The target was an archaeal ester cyclase.

Target sequence: MSTEVNRAIVRRFIYAYNTRNLDLFNELVAPGYVDHTHGKKGIEEFRKLFELAFVAFPDWHEEIVDMIAEEDKVWVRVEATGTQTGEWKYMGGSLSPTGNKITMTMVFIWRIAGGKLAEGWEVDSDSDFLNKLGLMDYTEKGKEMFSGE

Starting minibinder sequence: SSLGEIYRHIKSGTITADEAYELVDMLEEFKDKIPLVIEVEPVDDDTIRIIIVFKEDLALLITIDKDGNVKSVVLDEEALKALLKEVGFDPDN

A model of the two together, with the target as the first chain:
């Protein structure tokens, strides 16, 4: 498939994600989708992760900032924003609503096959995100190095 | 012949394989005149997939299996309507 088609597929998937359109999601993701970042297989596991995130961040939005396609892969950089007003269940843990607003840079890498997302990788600016949610802070050594006082 | 008929059958999920190929033939005349991408490719040994992109928006996916059964999916209705208007059919009339 052409890079033009592959970019259009990813753009439409991000639209489906931003609008919570599960029918469109199901048309754009391969049944055997491989989520390398979370070590999960299958469209159902991929859908579950995003559904839990929507509960936690009902206003989550991913703005496409940059996109590069070559051969069967698409790399997309998004600026994501949201407010945690719901419970967030993630990777076996749970976080009660914080009310905190966050922004995060995310890069998704998808392989496209048969007009669908077949496998993916995700790179996030996790440390800032987790700090804004109250889940991570500098150690005492880190505070000495970066905070000054 | 009938782009209006094909559009209605896309929307109702009753498009035939012949209509799908007729749609491709009609749109091919425009691919160098408007920002249109049409890809027709085999998926596995038994399935043909038709993908239509207009102005970088994924408008339509058509799948034809080995028995000639057709599934049409409107992935972006606004993009599909804009494409049809550009080629001379107003889907709102």
């Amino acid at each position: 498939m052409s890079t033009e088609v592959n970019r259009a597929i990813v753009r439409r998937f991000i639209y489906a994600y931003n609008t919570r359109n599960l029918d469109l999601f199901n048309e754009l993701v391969a049944p055997g989708y491989v989520d390398h970042t979370h070590g999960k297989k299958g469209i159902e596991e991929f859908r579950k992760l995003f559904e839990l995130a929507f509960v936690a961040f009902p206003d989550w939005h991913e703005e496409i900032v940059d996109m590069i396609a070559e051969e069967d892969k698409v790399w997309v950089r998004v600026e994501a924003t949201g407010t945690q007003t719901g419970e967030w269940k993630y990777m076996g843990g749970s976080l009660s609503p914080t009310g905190n607003k966050i922004t995060m840079t995310m890069v998704f890498i998808w392989r496209i096959a048969g007009g669908k997302l077949a496998e993916g990788w995700e790179v996030d600016s996790d440390s800032d995100f987790l700090n804004k949610l109250g889940l991570m802070d500098y150690t005492e050594k880190g505070k000495e190095m970066f905070s000054g006082e | 012949s009938s782009l209006g008929e094909i559009y209605r059958h896309i929307k109702s999920g009753t498009i035939t394989a012949d209509e799908a190929y007729e749609l491709v033939d009609m749109l091919e005349e425009f691919k160098d005149k408007i920002p249109l991408v049409i890809e027709v490719e085999p998926v596995d040994d038994d399935t043909i997939r038709i993908i239509i992109v207009f102005k970088e928006d994924l408008a339509l996916l058509i799948t034809i299996d080995k028995d000639g059964n057709v599934k049409s999916v409107v992935l972006d209705e606004e993009a599909l309507k804009a494409l049809l208007k550009e080629v001379g059919f107003d889907p709102d009339n």

Every structure and binding outcome described here came from computation, not from experiment.

The first mutant carried D76E in the binder's fourth strand, where Asp76 lay against target Arg12 and formed a salt bridge with it. The swap was predicted to impair binding and was dropped. The mutant could not be placed reliably on the target. Since glutamate keeps the charge but adds a methylene group, the pairing with Arg12 may depend on the shorter reach of aspartate.

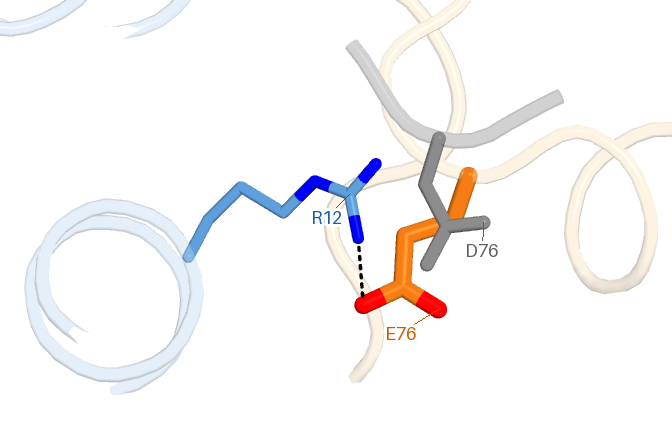
The D76E swap beside target Arg12, with the old side chain in gray, the new one in orange and the target in blue. Throughout, dashed lines are the polar contacts of just the one model drawn; the text counts only contacts that most of the models share.

E56I changed a binder loop residue, Glu56, that formed a salt bridge with target Arg11. This mutant ranked worse than the starting design, which stayed in place. Ile56 still touched Arg11 but offered it no opposite charge, and nonpolar contact alone probably could not make up for the lost ion pair.

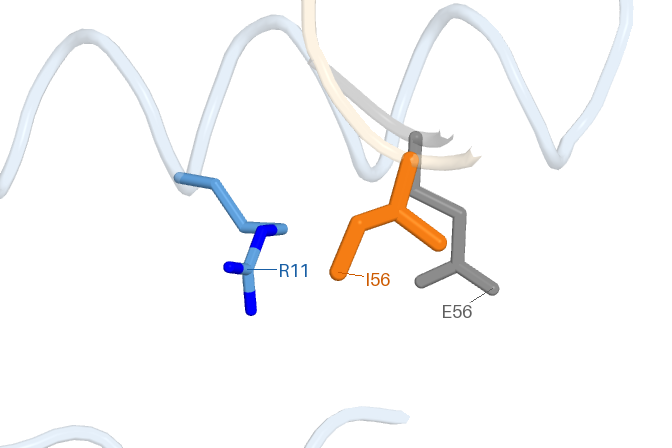
The E56I swap, shown with target Arg11.

In the binder's second helix, M26I replaced a methionine that had no persistent contact with the target. The mutant outperformed the starting design in silico and became the best design so far. Ile26 made no lasting contact either, although binder Glu56 gained a backbone hydrogen bond to target Arg11. An indirect effect through the binder's own packing is possible, but the contacts at position 26 do not explain the gain.

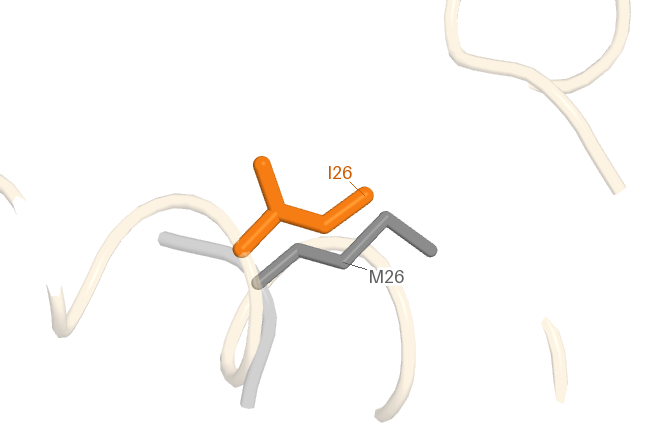
The M26I swap, with no target residue near enough to be drawn.

With Ile26 in place, E56D shortened the binder's loop glutamate, which now had a salt bridge to target Arg7 as well as the backbone hydrogen bond to Arg11. The mutant was predicted to bind far worse, so Glu56 was retained. No dependable binding arrangement emerged. Taken with E56I, this suggested that the position needs both a negative charge and enough length to bring it to a target arginine.

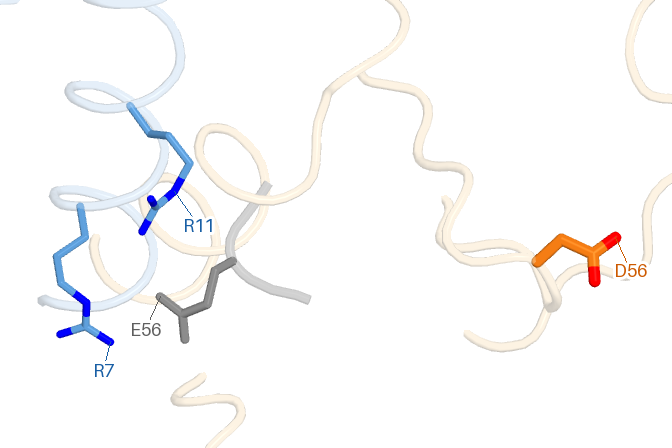
The E56D mutant laid onto the earlier design's pose, with target Arg7 and Arg11.

V37L enlarged Val37, a residue of the binder's first strand that rested against target Glu4. It ranked far below the best design so far and was set aside. The modelled complex was too uncertain to assign contacts. Leucine may be too bulky for this spot, and it also lacks the beta-branching that makes valine well suited to a strand.

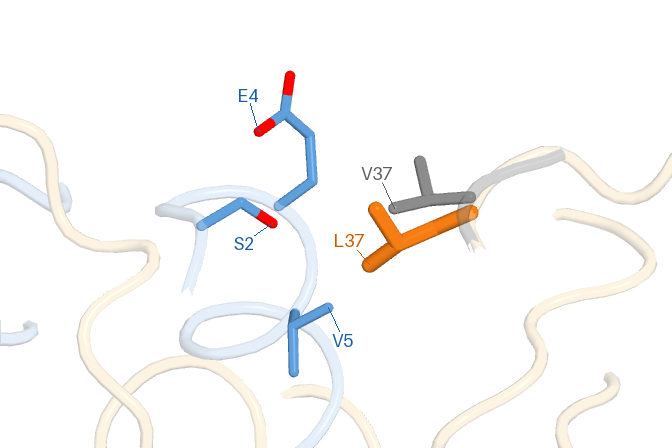
The V37L mutant superimposed on the earlier design's pose, with target Ser2, Glu4 and Val5.

Further along that strand, E39L replaced a glutamate that touched target Met1, Ser2 and Val5 and hydrogen-bonded to both the backbone and the side chain of Ser2. The swap was expected to hurt binding severely and was not kept. The prediction gave no well-defined complex. A leucine side chain cannot accept hydrogen bonds, so the likely cost was the loss of a polar anchor at the target's N-terminus.

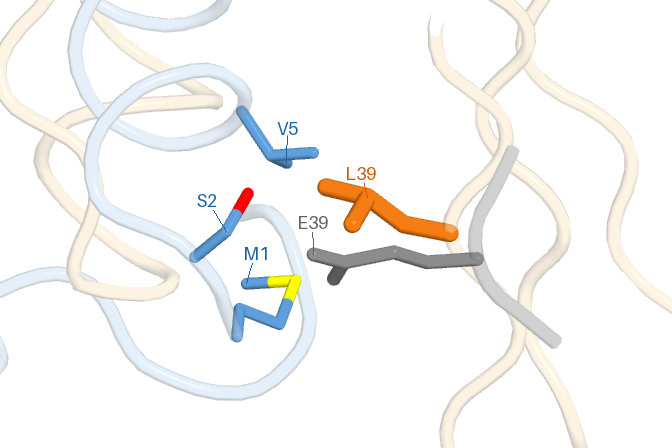
The E39L mutant overlaid on the earlier design's pose, with target Met1, Ser2 and Val5.

I51A trimmed Ile51, which sat in the binder's second strand in contact with target Val5. The swap was predicted to improve binding and was carried forward alongside M26I. Despite its size, Ala51 touched both Met1 and Val5 of the target, and binder Glu41 gained a hydrogen bond to the backbone of Met1. Removing bulk plausibly let the target's N-terminus settle closer to the binder's sheet.

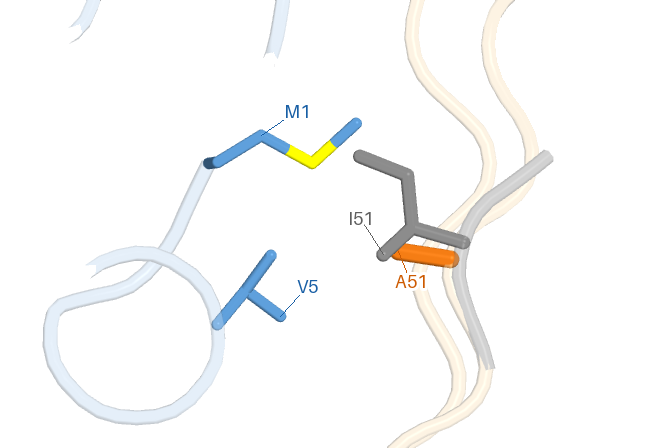
The I51A swap, shown with target Met1 and Val5.

In the binder's third strand, L58M altered a leucine that nestled against Ala8, Ile9 and Arg12 on a target helix. The mutant underperformed by a wide margin in silico, and Leu58 stayed. Its position on the target was left unresolved. Both side chains are hydrophobic, so the compact, branched shape of leucine may fit this helical surface better than a flexible methionine.

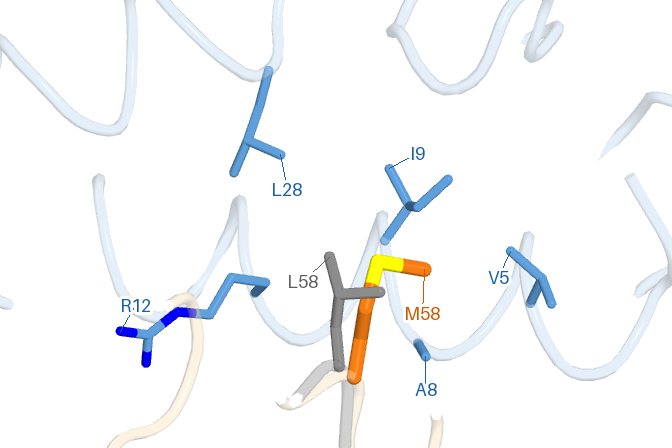
The L58M mutant laid onto the earlier design's pose, with target Val5, Ala8, Ile9, Arg12 and Leu28.

D76K reversed the charge of binder Asp76, the salt-bridge partner of target Arg12. Predicted binding was far worse, and the swap was rejected. Lys76 still lay against Arg12, which put two positive charges close together. Repulsion had probably replaced attraction, and together with D76E the result pointed to a preference for a side chain that is both acidic and short.

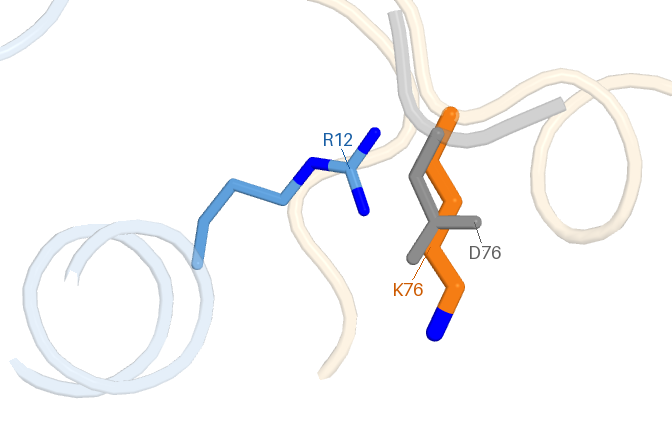
The D76K swap, shown with target Arg12.

L61M changed Leu61 of the binder's third strand, which only grazed target Gly115. This mutant ranked better and became the best design so far, adding Met61 to Ile26 and Ala51. The methionine made fuller contact with Gly115. Glycine has no side chain to extend toward a partner, so the longer reach of methionine likely helped close the gap to this target loop.

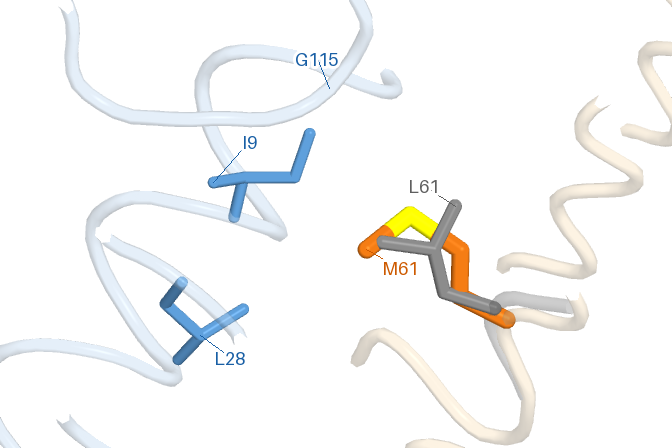
The L61M swap, shown with target Ile9, Leu28 and Gly115.

M61T then exchanged that methionine, seated against target Gly115, for threonine. The swap was predicted to impair binding greatly, and Met61 was kept. The mutant had no trustworthy placement on the target. Threonine is shorter and more polar than either leucine or methionine, consistent with a need for a long nonpolar side chain here.

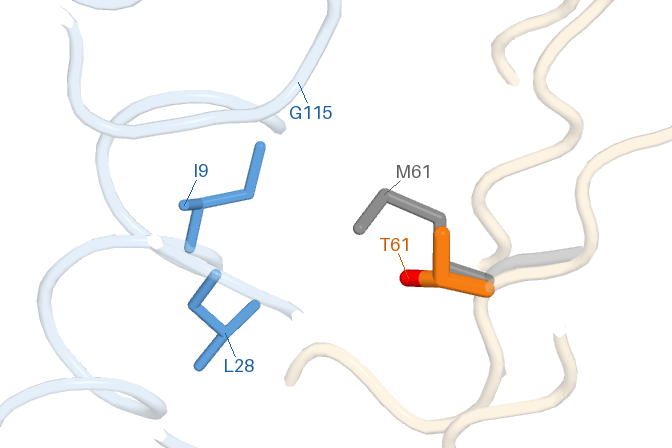
The M61T mutant superimposed on the earlier design's pose, with target Ile9, Leu28 and Gly115.

L58M was also made in the design containing Met61, where binder Leu58 still contacted target Ala8, Ile9 and Arg12. It ranked worse than the best design so far and was discarded. This time the contacts could be read: Met58 kept Ala8 and Ile9 but lost Arg12, while binder Val74 picked up target Leu28. The setback in both backgrounds supported the inference that leucine's shape matches this helix better.

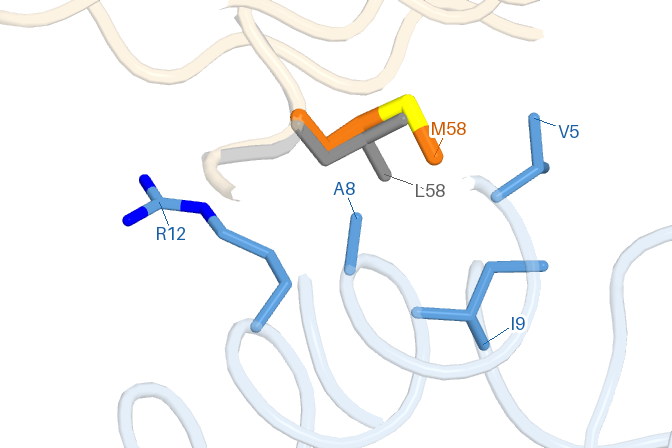
The L58M swap, shown with target Val5, Ala8, Ile9 and Arg12.

S72K put a lysine in the binder's fourth strand, where Ser72 made only glancing contact with target Glu27. The swap was expected to hurt binding and was not adopted. Lys72 formed no salt bridge with Glu27 and instead lay near target Lys116. Repulsion between the two lysines was the likely penalty, a reminder that a long charged side chain can reach more than its nearest neighbour.

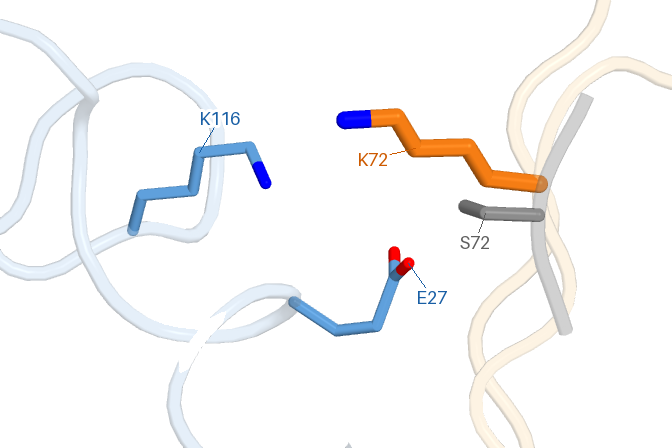
The S72K swap, shown with target Glu27 and Lys116.

In the binder's first strand, E41P replaced a glutamate that leaned on target Met1 and hydrogen-bonded to its backbone. The mutant was predicted to bind much worse, so Glu41 remained. No convincing complex was obtained. Proline lacks the carboxylate and also has no backbone amide hydrogen for strand pairing, so it may have both removed the bond to Met1 and distorted the sheet.

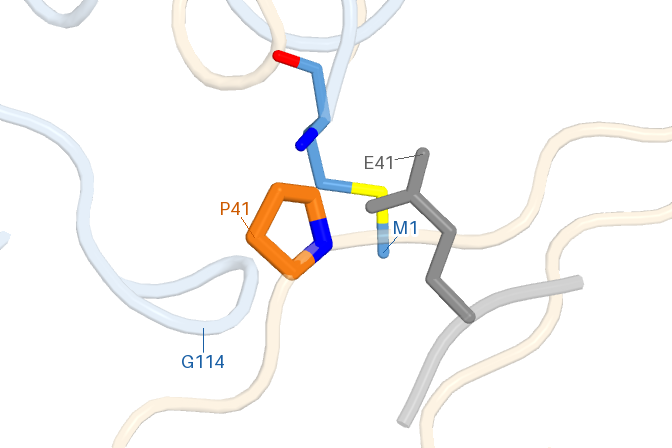
The E41P mutant overlaid on the earlier design's pose, with target Met1 and Gly114.

R49F changed Arg49 in the binder's second strand, which touched target Met1 and Gly114, hydrogen-bonded to the Gly114 backbone and sat near the like charge of target Lys116. The mutant ranked about level with the best design so far and did not replace it. Phe49 contacted target Met1, Val5 and Gly115, and binder Val74 gained contact with target Leu28. New nonpolar contact and relief from repulsion may have roughly offset the lost hydrogen bond.

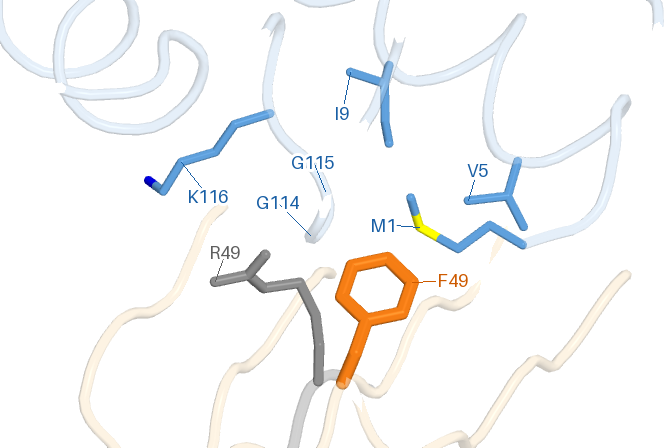
The R49F swap, shown with target Met1, Val5, Ile9, Gly114, Gly115 and Lys116.

The best design overall combined M26I, I51A and L61M. It ranked far better than the starting design, and its interface was predicted with confidence.

Final minibinder sequence: SSLGEIYRHIKSGTITADEAYELVDILEEFKDKIPLVIEVEPVDDDTIRIAIVFKEDLALMITIDKDGNVKSVVLDEEALKALLKEVGFDPDN

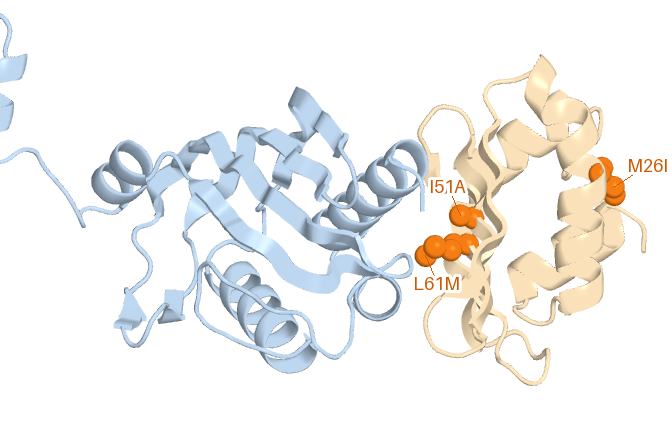
The whole final complex, with the target in pale blue, the binder in pale orange and the side chains that differ from the start as orange spheres.

Against this target, the predictions favored a binder sheet that covers the N-terminus, the helix that follows it and the loop at Gly114 and Gly115. Acidic binder residues supplied the main polar anchors: Glu39 and Glu41 hydrogen-bonded to target Ser2 and Met1, while Glu56 and Asp76 paired with target Arg7 and Arg12. Length appeared to matter along with charge, since glutamate was preferred at position 56 and aspartate at 76.

For the binder's nonpolar contacts, the predictions favored a particular size and shape at each site: valine at 37, a small alanine at 51 over target Met1 and Val5, leucine at 58 against the helix, and a long methionine at 61 reaching target Gly115. Binder Val53 also lay on the helix but was never varied. Position 49 accepted arginine or phenylalanine, and isoleucine was preferred at 26, away from the interface. The swaps to avoid were those that brought new positive charge near target Arg12 or Lys116, removed or resized the acidic anchors, put proline at binder position 41, enlarged Val37, exchanged Leu58 for methionine or shortened Met61.